Target, a MalT-like TPR region domain-containing protein from Allomeiothermus silvanus: MKAAQTLQKALRLLERGQWNSALEELRLAIHYAGRENDLVTEVQARVALGGALLSAPFASMQQGSRALPLREARIQLEQALKLAAGLEDQDLVRAEVSRAHELLGALPQT

Starting binder, a nanobody numbered sequentially along its chain: EVQLVESGGGVVQPGGSLRLSCVASRIISGIKFMAWYRQTPGNQRDWLATIASSGGTDYADSVKGRFTVSRDNAKNTVYLQMNSLRPEDTALYYCRDSTNGYWGQGTLVTVSS

Co-folded model of the target and the binder:
Amino acid sequence: MKAAQTLQKALRLLERGQWNSALEELRLAIHYAGRENDLVTEVQARVALGGALLSAPFASMQQGSRALPLREARIQLEQALKLAAGLEDQDLVRAEVSRAHELLGALPQT
Amino acid sequence: EVQLVESGGGVVQPGGSLRLSCVASRIISGIKFMAWYRQTPGNQRDWLATIASSGGTDYADSVKGRFTVSRDNAKNTVYLQMNSLRPEDTALYYCRDSTNGYWGQGTLVTVSS
């Protein structure tokens, strides 16, 4: 319950372009989802975090290097896919799985 | 990527104490949430305790007052002090980098008379 509420707050922050606050709330939502064993919310929050980290403002705001946001995004998306694969009802996160594959496929090879 | 190695598990009598350690392969001061979980066969992993990079802690009701989580950033180590152990505390204990979703391999704790 707390995880889902925190995720919704993070999504509203993303809509308003409050990127740094949204990232903090997404990480907090991940934390609460782990405590609550809320696997669906954990997948959702990790995919949202991965997507947010790949949005353009972070690369320019971090003085030209995209290596750190790209690495964190890959970690979050891969962990979300691993978690989703273990769910009893994977249909609950079908959109998130598709999004994660799309985002990972668009990442440069390192 | 974080590699986590738990140690300190063993066999102990009811009422006894154990201290578990979790050594991380990278500096844990940059990891926002570290946690301890345990698992019995056929069951999901149960959350026990979390320690934030700020030092803040939180505990599951089942272990509150008996278990204490702490961290030593200089040693890249998180600890779980377990007191007043009971047979139902018998489990495989895992350390987790909760922020990035990485798990250790686990250390076995057996509480038996």
């Amino acid at each position: 319950m707390k995880a889902a509420q925190t995720l919704q707050k993070a999504l509203r922050l993303l809509e308003r372009g409050q990127w740094n606050s949204a990232l903090e709330e997404l990480r907090l939502a991940i934390h609460y989802a782990g405590r609550e064993n809320d696997l669906v919310t954990e997948v959702q929050a990790r995919v949202a975090l991965g997507g947010a980290l790949l949005s353009a403002p972070f690369a320019s705001m971090q003085q030209g290097s995209r290596a750190l946001p790209l690495r964190e995004a890959r970690i979050q998306l891969e962990q979300a896919l691993k978690l989703a694969a273990g769910l009893e009802d994977q249909d609950l996160v079908r959109a998130e799985v598709s999004r994660a594959h799309e985002l990972l496929g668009a990442l440069p090879q390192t | 990527e974080v590699q986590l190695v738990e140690s300190g598990g063993g066999v102990v009598q009811p009422g006894g104490s154990l201290r578990l350690s979790c050594v991380a392969s990278r500096i844990i001061s940059g990891i926002k949430f570290m946690a301890w979980y345990r698992q019995t066969p056929g069951n999901q992993r149960d959350w026990l305790a979390t320690i934030a990079s700020s030092g803040g802690t939180d505990y599951a009701d089942s272990v509150k007052g008996r278990f204490t989580v702490s961290r030593d950033n200089a040693k890249n180590t998180v600890y779980l002090q377990m007191n007043s152990l009971r047979p139902e505390d018998t489990a495989l204990y895992y350390c987790r980098d909760s922020t990035n979703g990485y798990w250790g391999q686990g250390t076995l704790v057996t509480v038996s008379s």

The site was mostly helical. The binder's Phe33 and Thr50 rested against target His31, while its Trp47 and Asp58 met target Arg35. Framework residues Tyr37 and Gln44 hydrogen-bonded to the target's Gly34 backbone and loop residue Asn37, respectively, and CDR3 reached target Glu42, Arg46, Ile75 and Gln76. All structures and outcomes here came from computation, not laboratory measurement. Each mutant was made from, and compared with, the parent sequence, meaning the best design up to that point.

## Ser98Tyr and Thr99Ser

In CDR3, Ser98 and Thr99 made backbone hydrogen bonds with target Arg46, and Thr99 also with Gln76. In predicted binding, Ser98Tyr with Thr99Ser was a step backward from the parent sequence. The mutant could not be placed reliably on the target. Tyrosine may have crowded the loop, but neither replacement was tested alone.

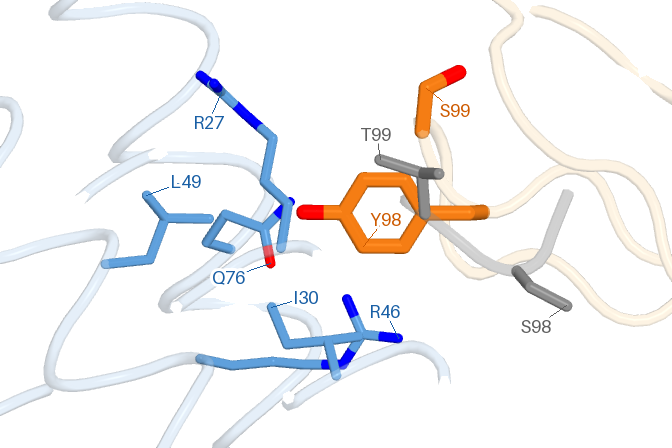
Ser98Tyr and Thr99Ser overlaid on the parent's pose, with old side chains gray, new ones orange, and target Arg27, Ile30, Arg46, Leu49 and Gln76 blue. Only one of the repeated predictions is pictured each time, with dashes for its possible hydrogen bonds; the text counts only contacts that most of the models share.

## Gly101Ser

Gly101 in CDR3 only grazed target Arg46 and Gln79. The Gly101Ser mutant looked, in the prediction, like a far worse binder than the parent sequence. No dependable binding arrangement emerged. Glycine fits tight spaces and allows unusual backbone angles, and the loop may have needed either property.

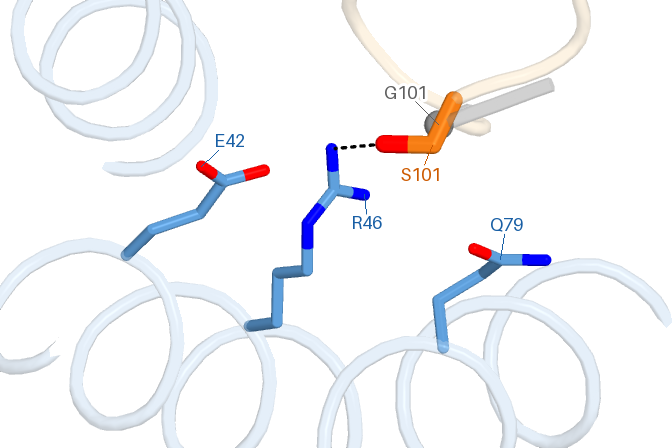
Gly101Ser with target Glu42, Arg46 and Gln79.

## Asp58Gly and Gly101Phe

Asp58 in CDR2 formed a salt bridge with target Arg35, while Gly101 brushed Arg46 and Gln79. The computed affinity of Asp58Gly with Gly101Phe came out about even with that of the parent sequence, which was retained. The binder sat differently, with Phe101 against target Glu78 and Leu81, and Gly58 just reaching the target's own Ser98. New packing may have offset the lost salt bridge.

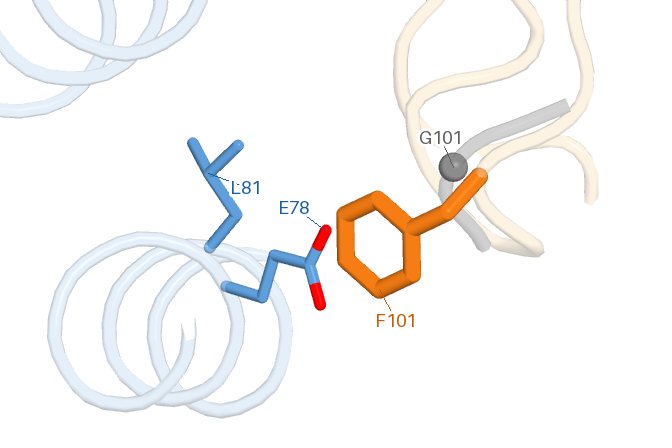
Gly101Phe with target Glu78 and Leu81, the old binder overlaid on the new pose.

## Asn100Val

Asn100 in CDR3 lay against target Ile75 and hydrogen-bonded to Gln76. Set beside the parent sequence, the Asn100Val mutant was predicted to bind more weakly. Its placement was uncertain. Valine offers a nonpolar surface but no side-chain hydrogen bond, so the loss of the amide was a plausible cause.

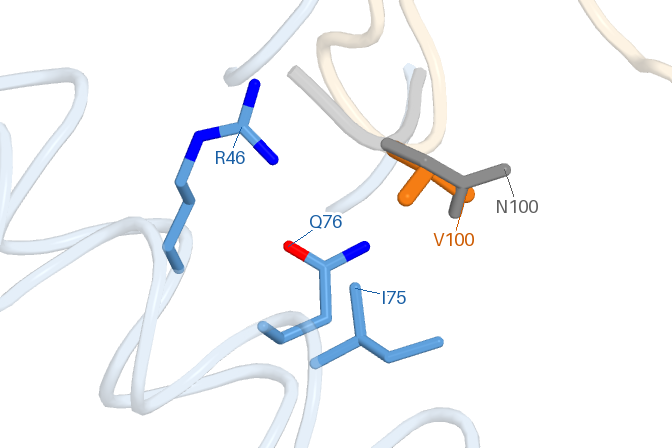
Asn100Val with target Arg46, Ile75 and Gln76.

## Arg96Asn and Asn100Asp

Arg96 in CDR3 made a salt bridge with target Glu42, close to the like-charged Arg46, and Asn100 touched Ile75 and Gln76. In modelled binding, Arg96Asn with Asn100Asp was a large step backward from the parent sequence. No convincing complex formed. Losing the charge that paired with Glu42 probably hurt, although the new aspartate could also have contributed.

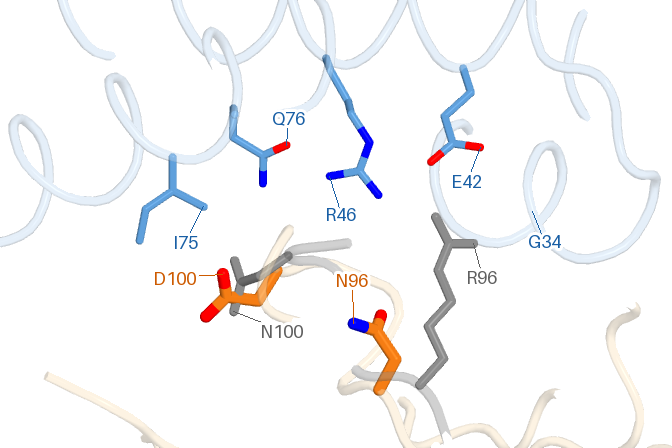
Arg96Asn and Asn100Asp with target Gly34, Glu42, Arg46, Ile75 and Gln76.

## Ser98Trp

The binder's Ser98 shared a backbone hydrogen bond with target Arg46. As modelled, Ser98Trp looked like a much poorer binder than the parent sequence. It had no well-defined position on the target. Because this replacement came alone, it suggested more directly that position 98 had little room for a large ring.

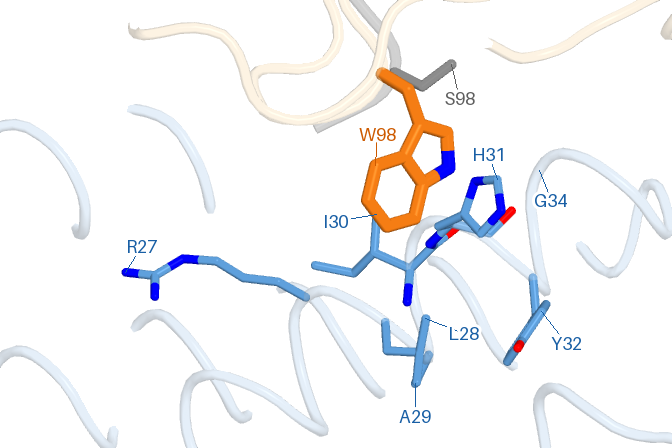
Ser98Trp overlaid on the parent's pose, with target Arg27 through Tyr32 and Gly34.

## Gly101Thr

Gly101Thr returned to the glycine that lightly touched target Arg46 and Gln79. Its predicted affinity came out far behind that of the parent sequence, and its contacts could not be assigned. Together with the serine result, this suggested that the original binding arrangement needed glycine. Phenylalanine had been tolerated, but with another replacement and in another orientation.

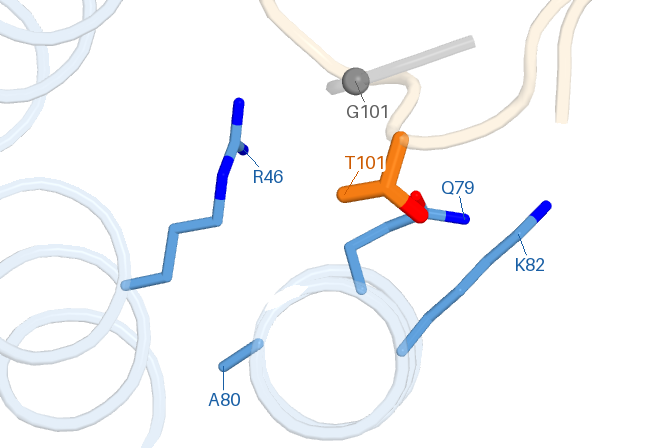
Gly101Thr overlaid on the parent's pose, with target Arg46, Gln79, Ala80 and Lys82.

## Phe33His and Tyr102Leu

Phe33 in CDR1 pressed against target His31, and Tyr102 in CDR3 skimmed Ile75 and Gln79. Compared with the parent sequence, Phe33His with Tyr102Leu was expected to bind far more weakly. The complex was poorly defined. Histidine's smaller, more polar ring may have covered His31 less well, but its effect could not be separated from leucine's.

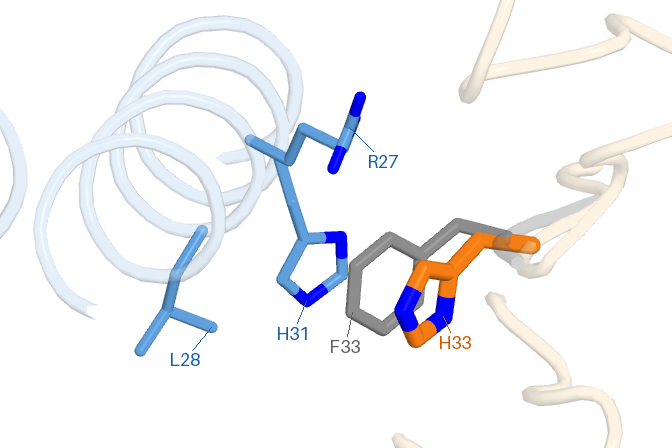
Phe33His overlaid on the parent's pose, with target Arg27, Leu28 and His31.

## Arg96Lys and Ser98Leu

Arg96 paired with target Glu42, and Ser98 had its backbone hydrogen bond with Arg46. For predicted binding, Arg96Lys with Ser98Leu was a major setback from the parent sequence. No trustworthy placement was found. Lysine kept the charge but may have lacked arginine's reach, or leucine may have been too bulky or nonpolar for position 98.

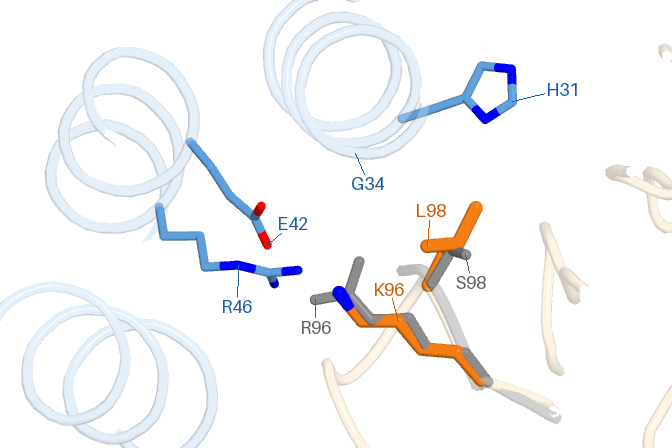
Arg96Lys and Ser98Leu overlaid on the parent's pose, with target His31, Gly34, Glu42 and Arg46.

## Ser98Asp

The binder's Ser98 was linked to target Arg46 by a backbone hydrogen bond. In the prediction, Ser98Asp looked like a better binder than the parent sequence, and it became the new parent. Asp98 kept that bond and added a hydrogen bond to target His31. Further along the loop, Asn100 and Gly101 gained backbone hydrogen bonds with target Gln79. A compact, negatively charged acceptor probably suited this histidine and its arginine-rich surroundings, and may have helped seat the whole loop.

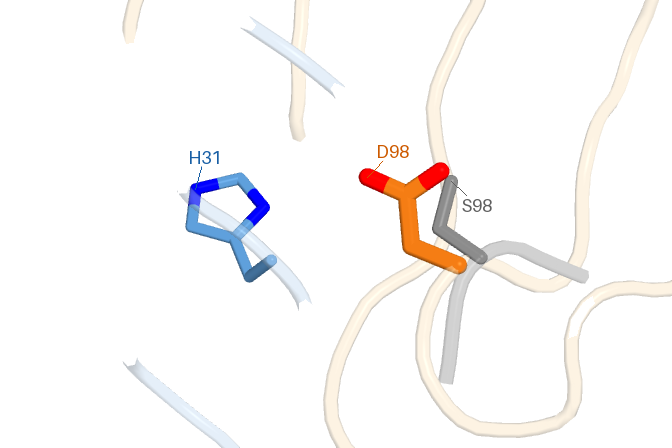
Ser98Asp with target His31.

## Asp58Ser

Asp58 was the salt-bridge partner of target Arg35. The computed affinity of Asp58Ser fell far behind that of the parent sequence, which now carried Asp98. The mutant's orientation remained unresolved. Serine cannot supply a negative charge, so the bridge appeared important to this arrangement. The earlier Asp58Gly mutant had held level, but alongside Phe101 and in a different orientation.

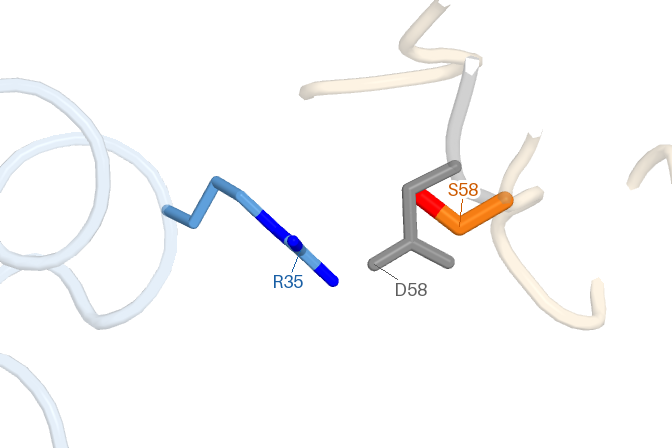
Asp58Ser with target Arg35.

## Phe33Trp

Phe33 now lay against target Leu28 as well as His31. Against the parent sequence, Phe33Trp was predicted to bind much more weakly. It yielded no reliable contacts. Aromatic character alone was apparently insufficient, and the larger ring may not have fitted where phenylalanine did.

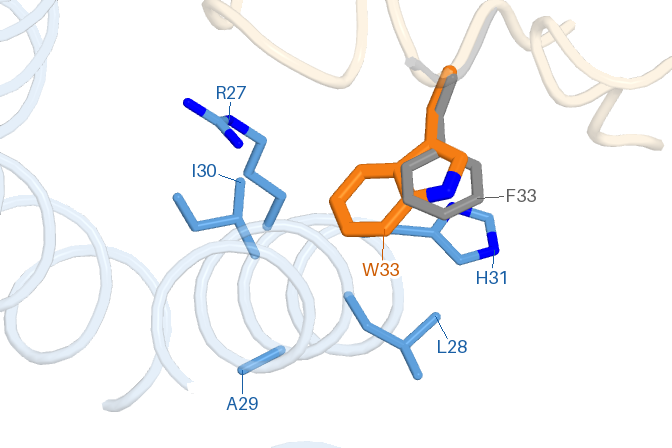
Phe33Trp overlaid on the parent's pose, with target Arg27 through His31.

## Phe33Thr and Arg96Ile

Phe33 covered target Leu28 and His31, while Arg96 bridged to Glu42 near Arg46. In computed binding, Phe33Thr with Arg96Ile was a long step back from the parent sequence. The binder found no clear seat. Losing the ring, the charge or both could explain this, and any relief of repulsion from Arg46 was apparently too small to compensate.

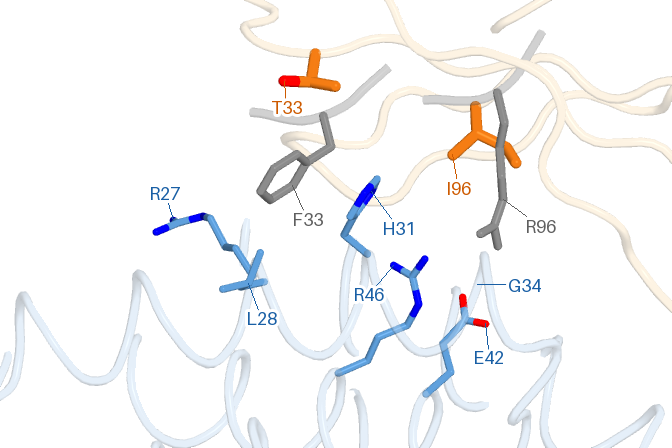
Phe33Thr and Arg96Ile with target Arg27, Leu28, His31, Gly34, Glu42 and Arg46.

## Lys32Glu and Ala52Lys

Neither Lys32 in CDR1 nor Ala52 in CDR2 touched the target consistently. As modelled, Lys32Glu with Ala52Lys looked like a better binder than the parent sequence, and both replacements were carried forward. The new residues made no lasting target contact either, so the contacts did not explain the gain, and neither replacement could be credited alone.

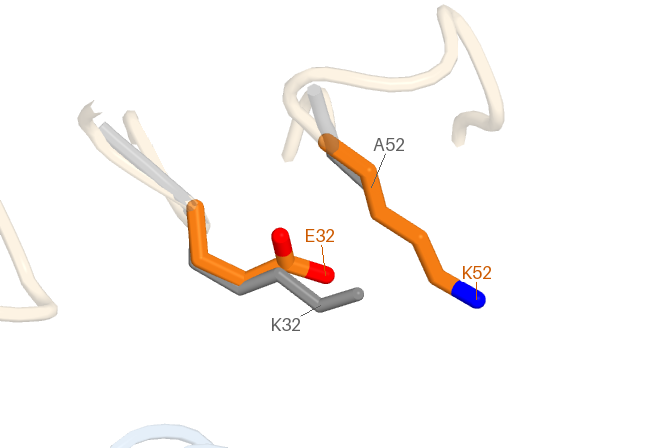
Lys32Glu and Ala52Lys, with no target residue near enough to be drawn.

## Asp98Asn

Asp98 hydrogen-bonded to target His31 and had a backbone hydrogen bond with Arg46. The predicted affinity of Asp98Asn came out behind that of the updated parent sequence. Asn98 kept the Arg46 bond but lost the one to His31. The binder also lost the packing of Phe33 against target Leu28 and of Tyr37 against Gly34. Target Asn37 exchanged its bond with binder Gln44 for a backbone hydrogen bond with binder Arg45. Since asparagine is about the size of aspartate, the charged carboxylate probably made the difference.

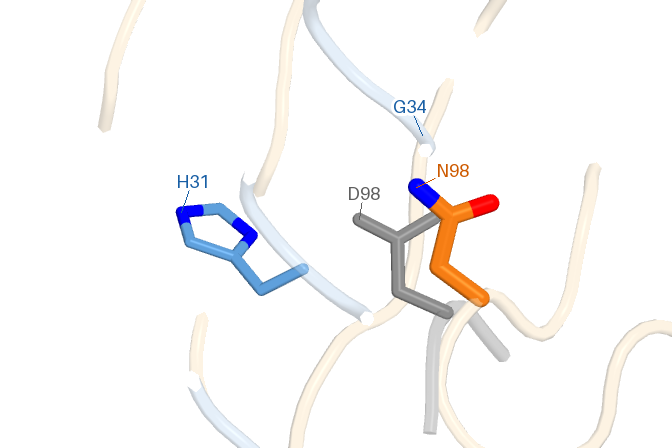
Asp98Asn with target His31 and Gly34.

## Phe33Gln and Gly101Glu

In the parent sequence, Phe33 rested on target Arg27, Leu28 and His31, and Gly101 made a backbone hydrogen bond with Gln79. By comparison, Phe33Gln with Gly101Glu was expected to bind far more weakly. No credible arrangement emerged. Both positions had been sensitive to single replacements, so either change could have been responsible.

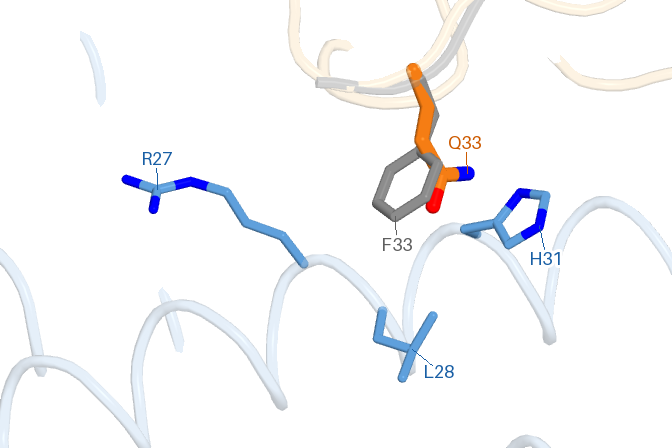
Phe33Gln overlaid on the parent's pose, with target Arg27, Leu28 and His31.

## Phe33Asp

Phe33Asp replaced the ring lying against target Arg27, Leu28 and His31 with a short acidic side chain. In predicted binding, it was a large step backward from the parent sequence. Its position on the target was indeterminate. Although aspartate had suited His31 from position 98, position 33 seemed to need a nonpolar surface of the appropriate shape.

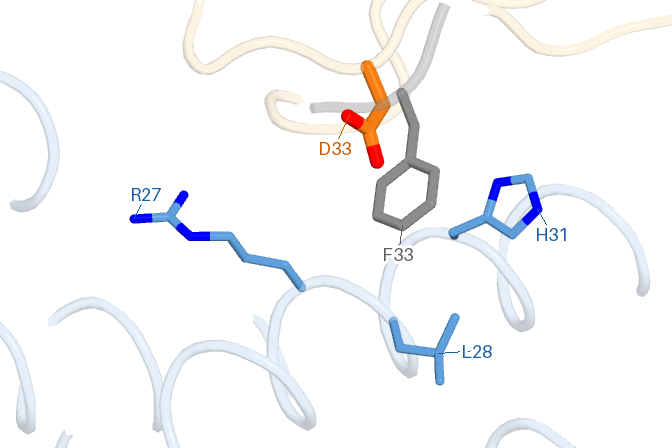
Phe33Asp with target Arg27, Leu28 and His31.

## The resulting design

The best design overall carried Lys32Glu, Ala52Lys and Ser98Asp: EVQLVESGGGVVQPGGSLRLSCVASRIISGIEFMAWYRQTPGNQRDWLATIKSSGGTDYADSVKGRFTVSRDNAKNTVYLQMNSLRPEDTALYYCRDDTNGYWGQGTLVTVSS

It was predicted to bind far better than the starting nanobody, though confidence in its modelled interface was only moderate.

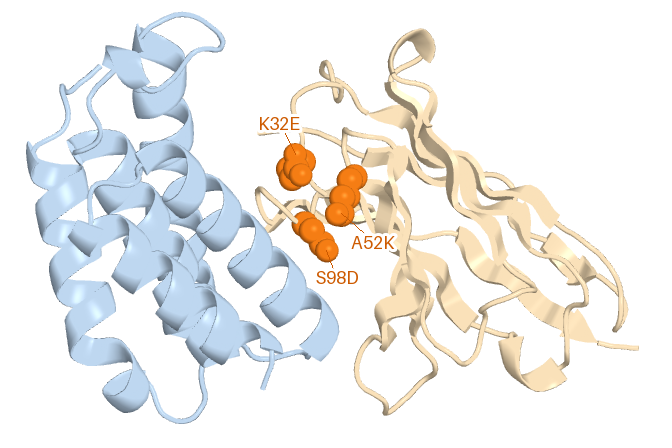
The final complex, with the target pale blue, the binder pale orange and side chains that differ from the start as orange spheres.

The predictions favored a binder with phenylalanine at 33 against target Arg27, Leu28 and His31, aspartate at 58 opposite Arg35, and aspartate at 98 bonding to His31. They also favored keeping Arg96 opposite target Glu42, although it was never changed alone. The binder's Thr99, Asn100, Gly101 and Tyr102 engaged the target helix bearing Ile75, Gln76 and Gln79, where a small amide at 100 and glycine at 101 were preferred. Binder Tyr37, Gln44, Trp47 and Thr50 completed the interface but were not varied, and Glu32 with Lys52 helped as a pair for reasons the contacts did not reveal.

For this binding arrangement, the predictions argued against bulky residues or loss of the negative charge at 98, a larger ring or a polar residue at 33, valine at 100, adding a side chain at 101, and breaking the salt bridges to target Arg35 and Glu42.